Side-chain swaps in a minibinder for a bacterial ubiquitin Mut7-C domain-containing protein

The target is a bacterial ubiquitin Mut7-C domain-containing protein, possibly a single domain of it.

Target sequence: MINVTVKLSADLRRYRPALKIDESLPLSVPEETTLLELLSGILQIPAHAIAIPIVNGVKCKLNQKLAEGDQVAFWPPMAGG

Starting binder: SELGEMSEEERERFERLVDQAMDIIDRIPDFKEALREAVKLFYEGNKEYLGKMSLKEYEERFGPLYSSFIRQVLEARAAQ

Structure prediction before any mutation:
């Protein structure tokens, strides 16, 4: 198990309505968990709705594996509509 | 808009806009200038889906969102 922190913004906050605007979501996930598995499997957010993960302030691919202490965010999917 | 289904073309366009926005954040050290350029980028890149919304209206509605997100990126980088 590894520990990561997720921040949800914009429309993504609808998937966790109990979170406050600036509240981080700490998660313990299996080793070898990818960003795609985090998004669609653990967070239950449709992958096609969110294309672009940002990890530790750097744009990453959805097939990248998470590491201990990663700070994960996603570009707001409503940035154009 | 809501987290609905995106076509492959819409997703690719969004990805290109995000790439350009990250480049803006990398290149422009002044926060207000970087924010203004990122907002303008997304406005122009998505204009056909915005109806009659002006850039000024777009900035008023979405500027706080982009501001919050850009601060998150910078804070995460600083923590490294």
């Amino acid at each position: 198990m590894i520990n990561v922190t997720v921040k949800l913004s914009a429309d993504l906050r609808r998937y966790r309505p109990a979170l406050k605007i600036d509240e981080s979501l700490p998660l313990s996930v299996p080793e070898e968990t990818t960003l795609l598995e985090l998004l669609s499997g653990i967070l239950q957010i449709p992958a096609h709705a969110i294309a672009i993960p940002i990890v530790n302030g750097v744009k990453c691919k959805l097939n990248q594996k998470l590491a201990e202490g990663d700070q994960v965010a996603f570009w707001p999917p409503m940035a154009g509509g | 808009s809501e987290l609905g289904e995106m076509s492959e073309e819409e997703r690719e366009r969004f990805e290109r806009l995000v790439d350009q926005a990250m480049d803006i954040i990398d290149r422009i050290p002044d926060f207000k200038e970087a924010l203004r350029e990122a907002v303008k980028l997304f406005y122009e890149g998505n204009k056909e889906y915005l109806g009659k919304m002006s850039l000024k209206e777009y900035e008023e509605r979405f500027g706080p969102l982009y501001s919050s997100f850009i601060r998150q990126v910078l804070e995460a980088r600083a923590a490294q």

All structures and binding outcomes here are computer predictions, not measurements.

The first step combines M6Y and F69M, which are predicted to boost binding. Loop residue M6 has no stable partner, whereas Y6 reaches target I50 and P77. In helix 3, M69 keeps contact with target W75, gives up I54, F74 and P76, and picks up S9. Either the new aromatic contact or the flexibility of methionine could help. This variant becomes the current lead.

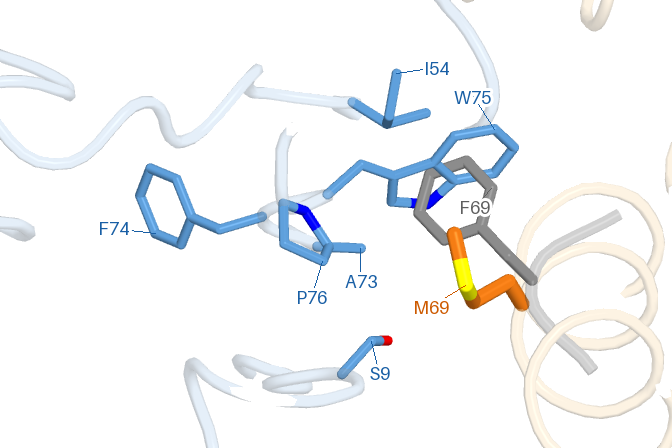
F69M near target S9, I54, F74, W75 and P76, with the old side chain gray, the new one orange and target residues blue. Here and below, any dashes link polar atoms that lie close in one sampled model; the text goes by what most predictions agree on, which may be fewer bonds.

With L3Y and D19L, the binder is less likely to bind, by the model. Y3 contacts target D11, where the loop's leucine only grazes R14 and H48. In helix 1, L19 still lies against target K59 but cannot form the salt bridge that D19 makes, a plausible cost. Neither swap is kept.

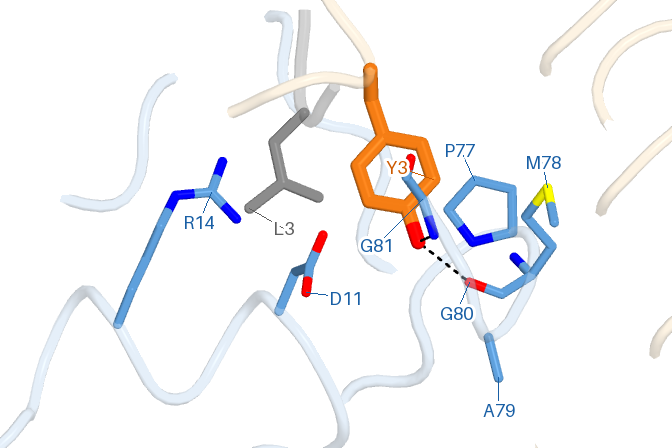
L3Y near target D11, R14 and P77 to G81.

Y49L and Q72F together are expected to enhance affinity. Position 49, in helix 2, touches target M78 with either side chain. In helix 3, Q72 meets only target K7, while F72 spreads across T5, K7, Q71, V72 and A73. Binder S68 also gains a hydrogen bond to target K7. A flat ring covering this strand surface is the likelier source of the gain, though it is not tested alone. Both swaps enter the current lead.

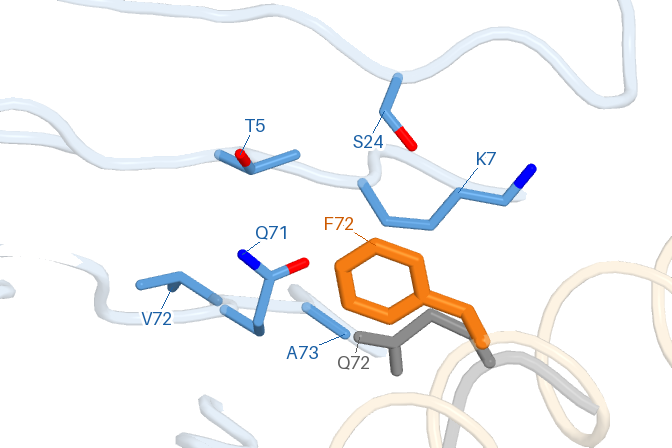
Q72F beside target T5, K7, Q71, V72 and A73.

The next step, D19E with Q80R, is predicted to diminish binding. E19 preserves the salt bridge to target K59, and R80, at the binder's C-terminus, rests against target N56 as the glutamine does. The contacts do not explain the decline, and the pair is dropped.

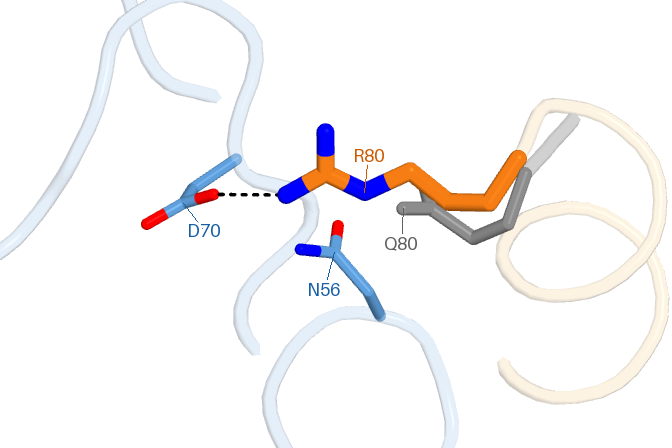
Q80R near target N56 and D70.

Swapping in F42D and A76F leaves the design far less likely to bind, by the model, and no reliable complex emerges. In the current lead, F42 of helix 2 lies against target W75, and A76 of helix 3 sits by target N56 and Q71. Aspartate may place a charge in a nonpolar contact, and phenylalanine may be too bulky for the alanine's space. Both are rejected.

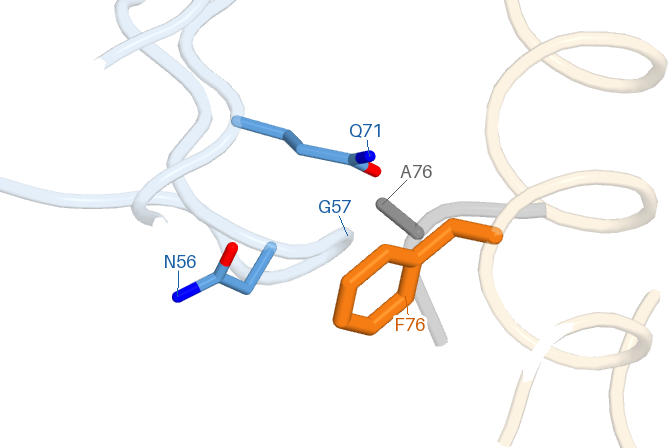
A76F beside target N56, G57 and Q71.

L3F with M69F leaves predicted binding about the same. L3, which in the current lead contacts target D11, R14 and Y15, gives way to a ring that merely brushes H48. F69 keeps target S9, A73 and W75, trading K7 for F74. Methionine thus seems not to be essential at 69. The current lead stays.

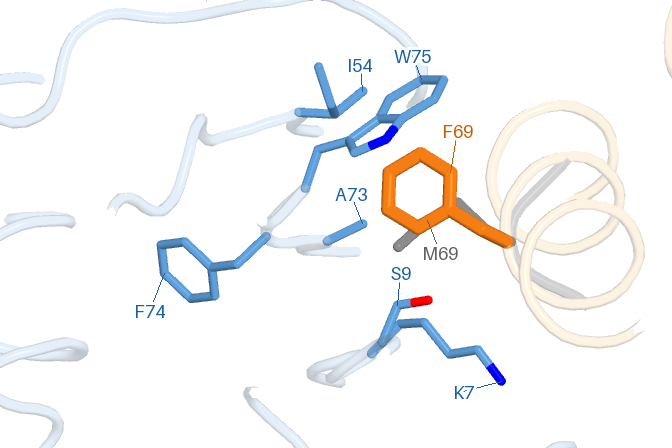
M69F among target K7, S9, A73, F74 and W75.

G4E and M69R are expected to reduce affinity sharply, and the binder cannot be placed with confidence. Loop residue G4 only skims target H48, whereas M69 is lodged among target K7, S9, A73 and W75. Burying an arginine there, near a lysine, is a plausible cause, although the loop swap may contribute. Neither is retained.

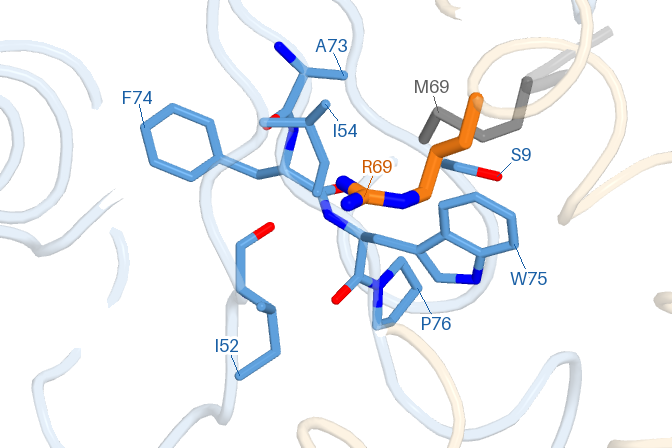
M69R, overlaid on the current lead's pose, near target S9, A73, F74 and W75.

Y58W paired with R77E is predicted to diminish binding greatly, leaving no dependable bound structure. Both sit in helix 3. Y58 has only glancing contact with target A79, but R77 lies against target G57 and hydrogen-bonds to its backbone. Glutamate cannot donate such a bond, which may account for the loss. The pair is discarded.

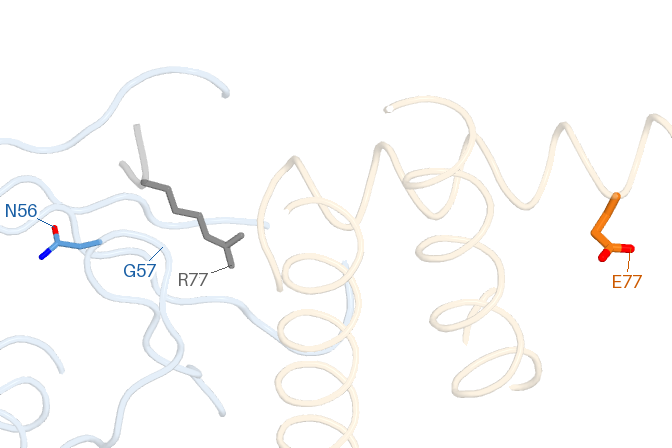
R77E, overlaid on the current lead's pose, near target N56 and G57.

A design carrying M22I and M69L is much less likely to bind, by the model. In helix 1, M22 reaches target I54, while I22 finds no lasting partner. L69 keeps target W75 but loses K7, S9 and A73. Both replacements are hydrophobic, so reach and shape appear to matter as well as polarity. The methionines stay.

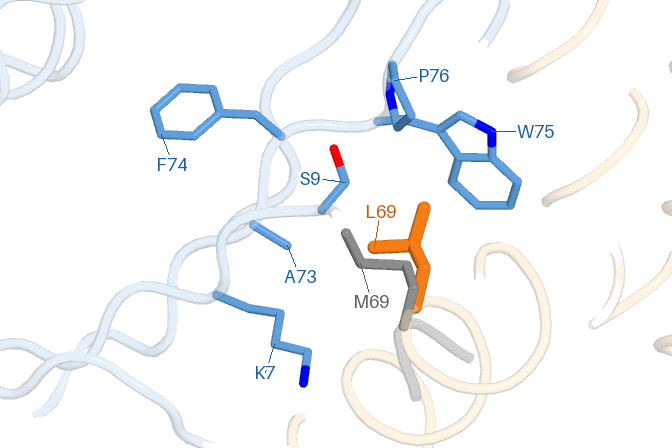
M69L near target K7, S9, A73 and W75.

E15R and F62L are expected to reduce affinity. R15, in helix 1, still touches target I52 but leaves K59, and binder D19 also loses packing against that lysine, consistent with repulsion between positive charges. In helix 3, L62 lacks the contacts F62 makes with target A79 and G80. The current lead is unchanged.

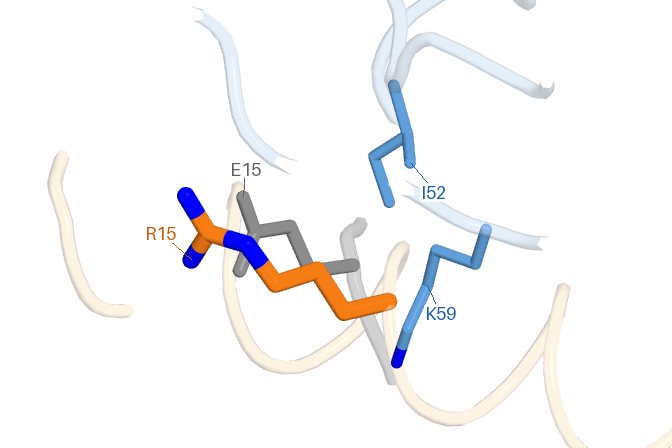
E15R beside target I52 and K59.

Combining Y6F with R77Q is predicted to diminish binding severely, and the model settles on no trustworthy complex. Y6, which touches target I50, loses only its hydroxyl. Glutamine at 77 is shorter than arginine and may miss the backbone of target G57. Since R77E also accompanies a collapse, suspicion falls on losing the arginine, though neither swap at 77 is made alone. The variant is set aside.

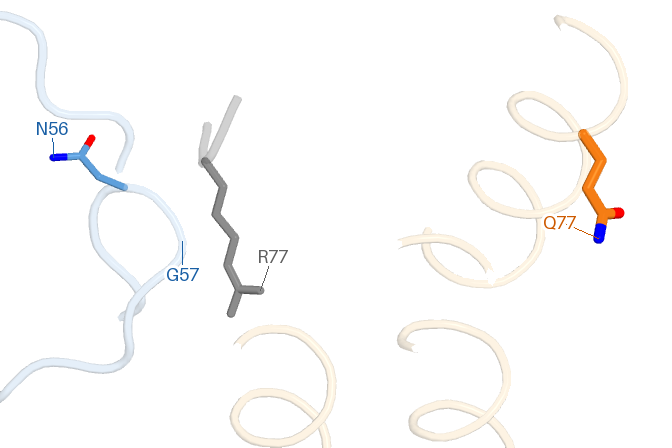
R77Q, overlaid on the current lead's pose, near target N56 and G57.

F14M and V73I make the design more likely to bind, by the model. In helix 1, M14 keeps the phenylalanine's contacts with target I50 and P77 and adds M78. In helix 3, V73 touches only target G57, while I73 also reaches I54 and W75. Binder M22 regains contact with target W75. A flexible chain and an extra carbon probably fill this nonpolar surface more closely. The pair is carried into the current lead.

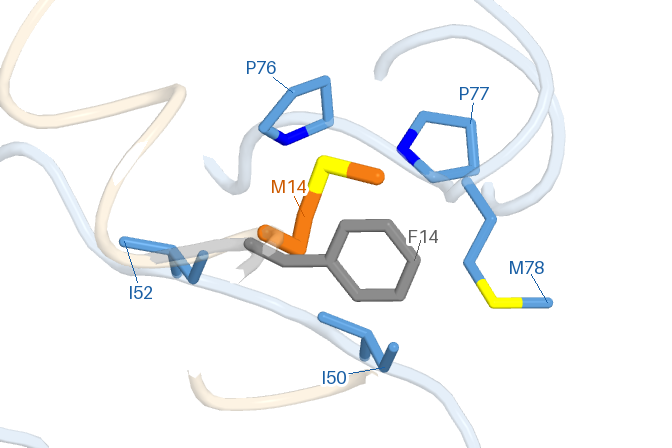
F14M among target I50, I52, P76, P77 and M78.

The step to Y6R and F62N is expected to leave affinity roughly unchanged. Y6, now against target M78, becomes an arginine with no persistent contact. F62 lies on target G80, whereas N62 just grazes A79. These contacts with the target's tail appear dispensable, which also points toward E15R in the earlier decline with F62L. Neither swap is adopted.

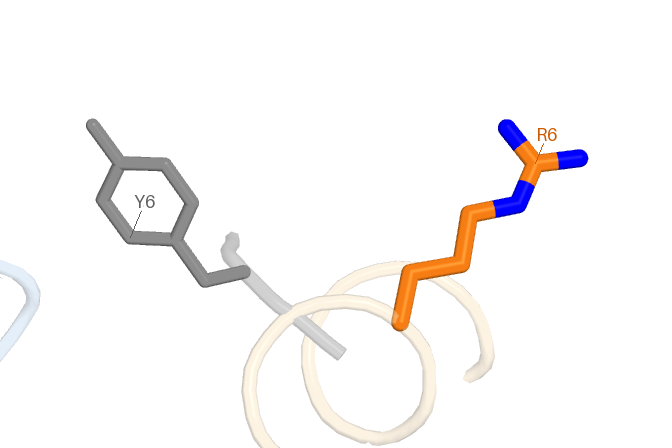
Y6R, with the earlier binder overlaid on the new pose and no target residue near enough to draw.

R13S with F72L is expected to reduce affinity substantially. Binder position 13, in helix 1, makes no sustained target contact in either form. L72 retains only target K7, losing T5, Q71, V72 and A73. Binder S68 also loses its hydrogen bond to target K7, and M22 parts from target I54 and W75. This supports a role for the broad ring at 72, and the current lead stands.

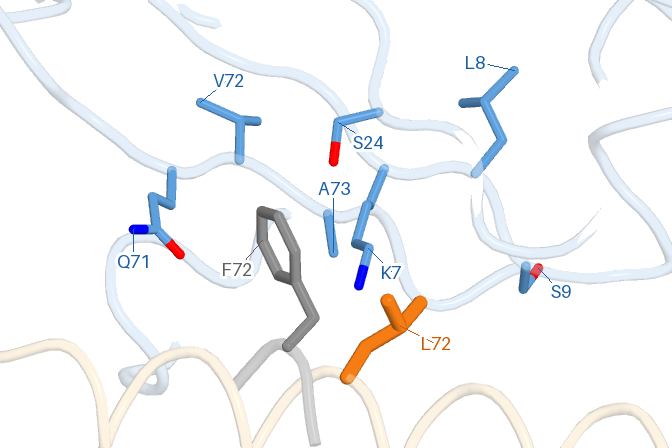
F72L beside target K7, Q71, V72 and A73.

After Y6E and N46A, the binder is far less likely to bind, by the model, and its placement is uncertain. Y6 touches target M78, and N46, in helix 2, hydrogen-bonds to that residue's backbone. Because arginine is tolerated at 6, losing the tyrosine seems an insufficient explanation. The missing hydrogen bond or the new negative charge is more suspect. Both swaps are dropped.

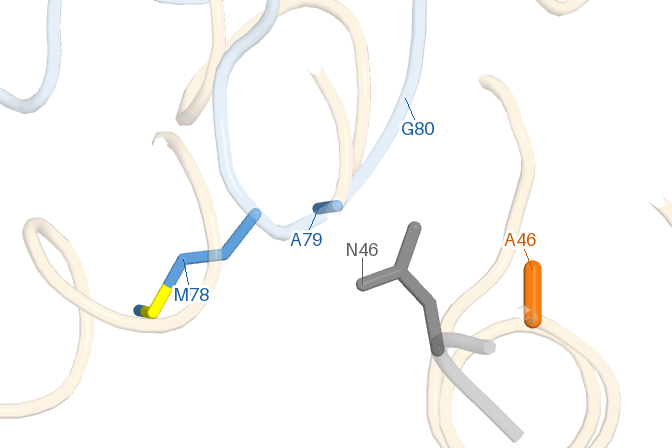
N46A, overlaid on the current lead's pose, near target M78, A79 and G80.

I25K and I70L are predicted to diminish binding markedly. I25, in helix 1, rests on target W75, and K25 makes no stable contact. L70, in helix 3, touches the tryptophan more than I70 does, and new backbone hydrogen bonds to target I50 and A79 appear elsewhere. However, binder M14, A21 and M22 lose target I50, W75 and I54, respectively. The lysine may unsettle this hydrophobic cluster. The pair is not kept.

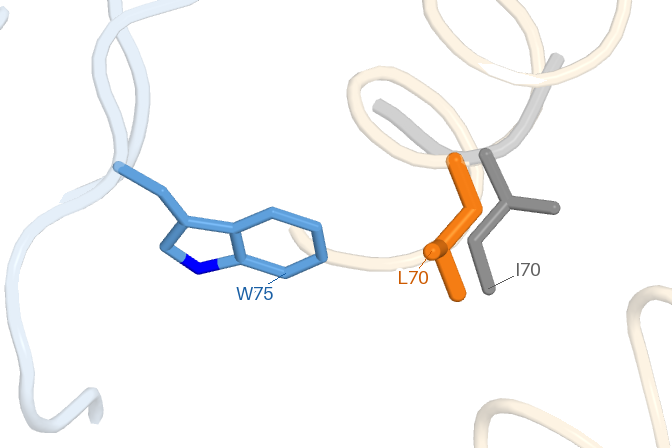
I70L beside target W75.

With L65H and M69I, predicted binding is essentially unaltered. In helix 3, H65 keeps target I21 and exchanges R13 for A10. I69 loses target K7 but holds S9, A73 and W75, more than leucine retains in its own step. Position 69 evidently accepts several nonpolar shapes. The current lead remains.

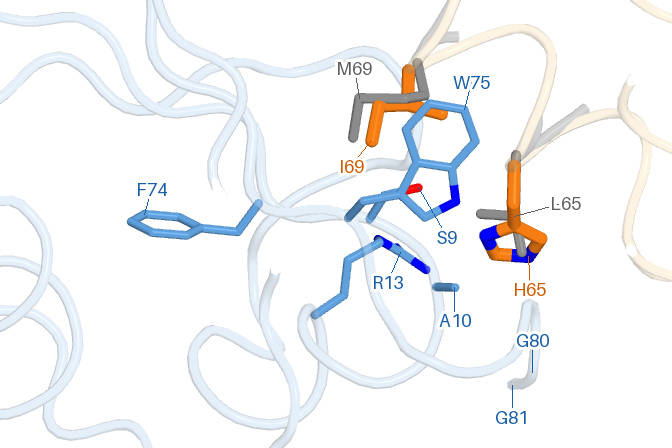
M69I and L65H near target S9, A10, R13, F74 and W75.

L65T together with S68Y is expected to reduce affinity by a wide margin. T65 touches target A10 but loses R13 and I21. S68, also in helix 3, hydrogen-bonds to target K7, D22 and the backbone of I21, whereas Y68 lies against K7, S9 and D22 without those bonds. Binder M22 and I25 also lose target W75, suggesting that the bulky ring displaces the binder. Neither swap is carried forward.

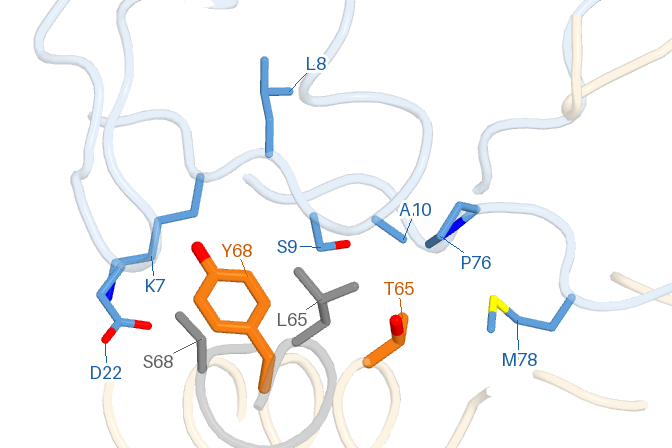
S68Y and L65T near target K7, S9, A10 and D22.

The best design overall carries M6Y, F14M, Y49L, F69M, Q72F and V73I. It has a confidently modelled interface and is far more likely to bind than the starting design, by the model.

Final binder: SELGEYSEEERERMERLVDQAMDIIDRIPDFKEALREAVKLFYEGNKELLGKMSLKEYEERFGPLYSSMIRFILEARAAQ

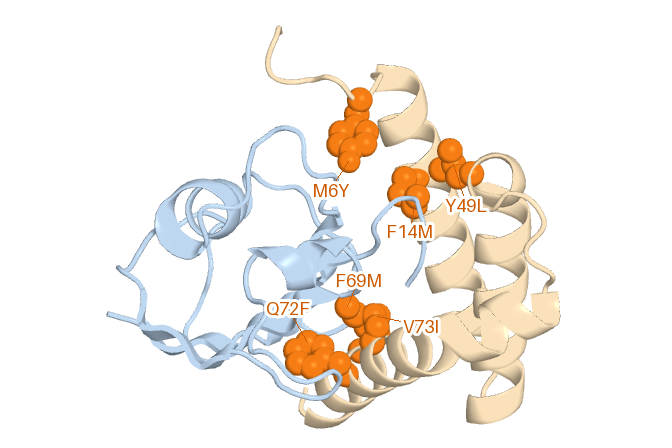
The final complex, with the target pale blue, the binder pale orange and side chains that differ from the start as orange spheres.

The predictions favor a nonpolar cradle around target W75 and I54, built from binder A21, M22, I25, F42, Y66, M69 and I73. Position 69 accepts methionine, phenylalanine or isoleucine. They also favor a broad aromatic ring at 72 over the target strands bearing T5, K7 and Q71 to A73, and a flexible hydrophobic residue at 14 against target I50, P77 and M78.

Around this center, the favored binder keeps acidic E15 and D19 facing target K59, a small hydrogen-bonding S68 by target K7 and D22, and N46 and R77 bonded to the backbones of target M78 and G57. Binder positions 3, 6 and 62 appear more forgiving. Because every swap comes paired with another, these assignments remain inferences. The predictions argue against charges at binder positions 25, 42 and 69, a positive charge facing target K59, bulky rings at 68 or 76, and swaps that shorten the reach of positions 22, 72 or 77.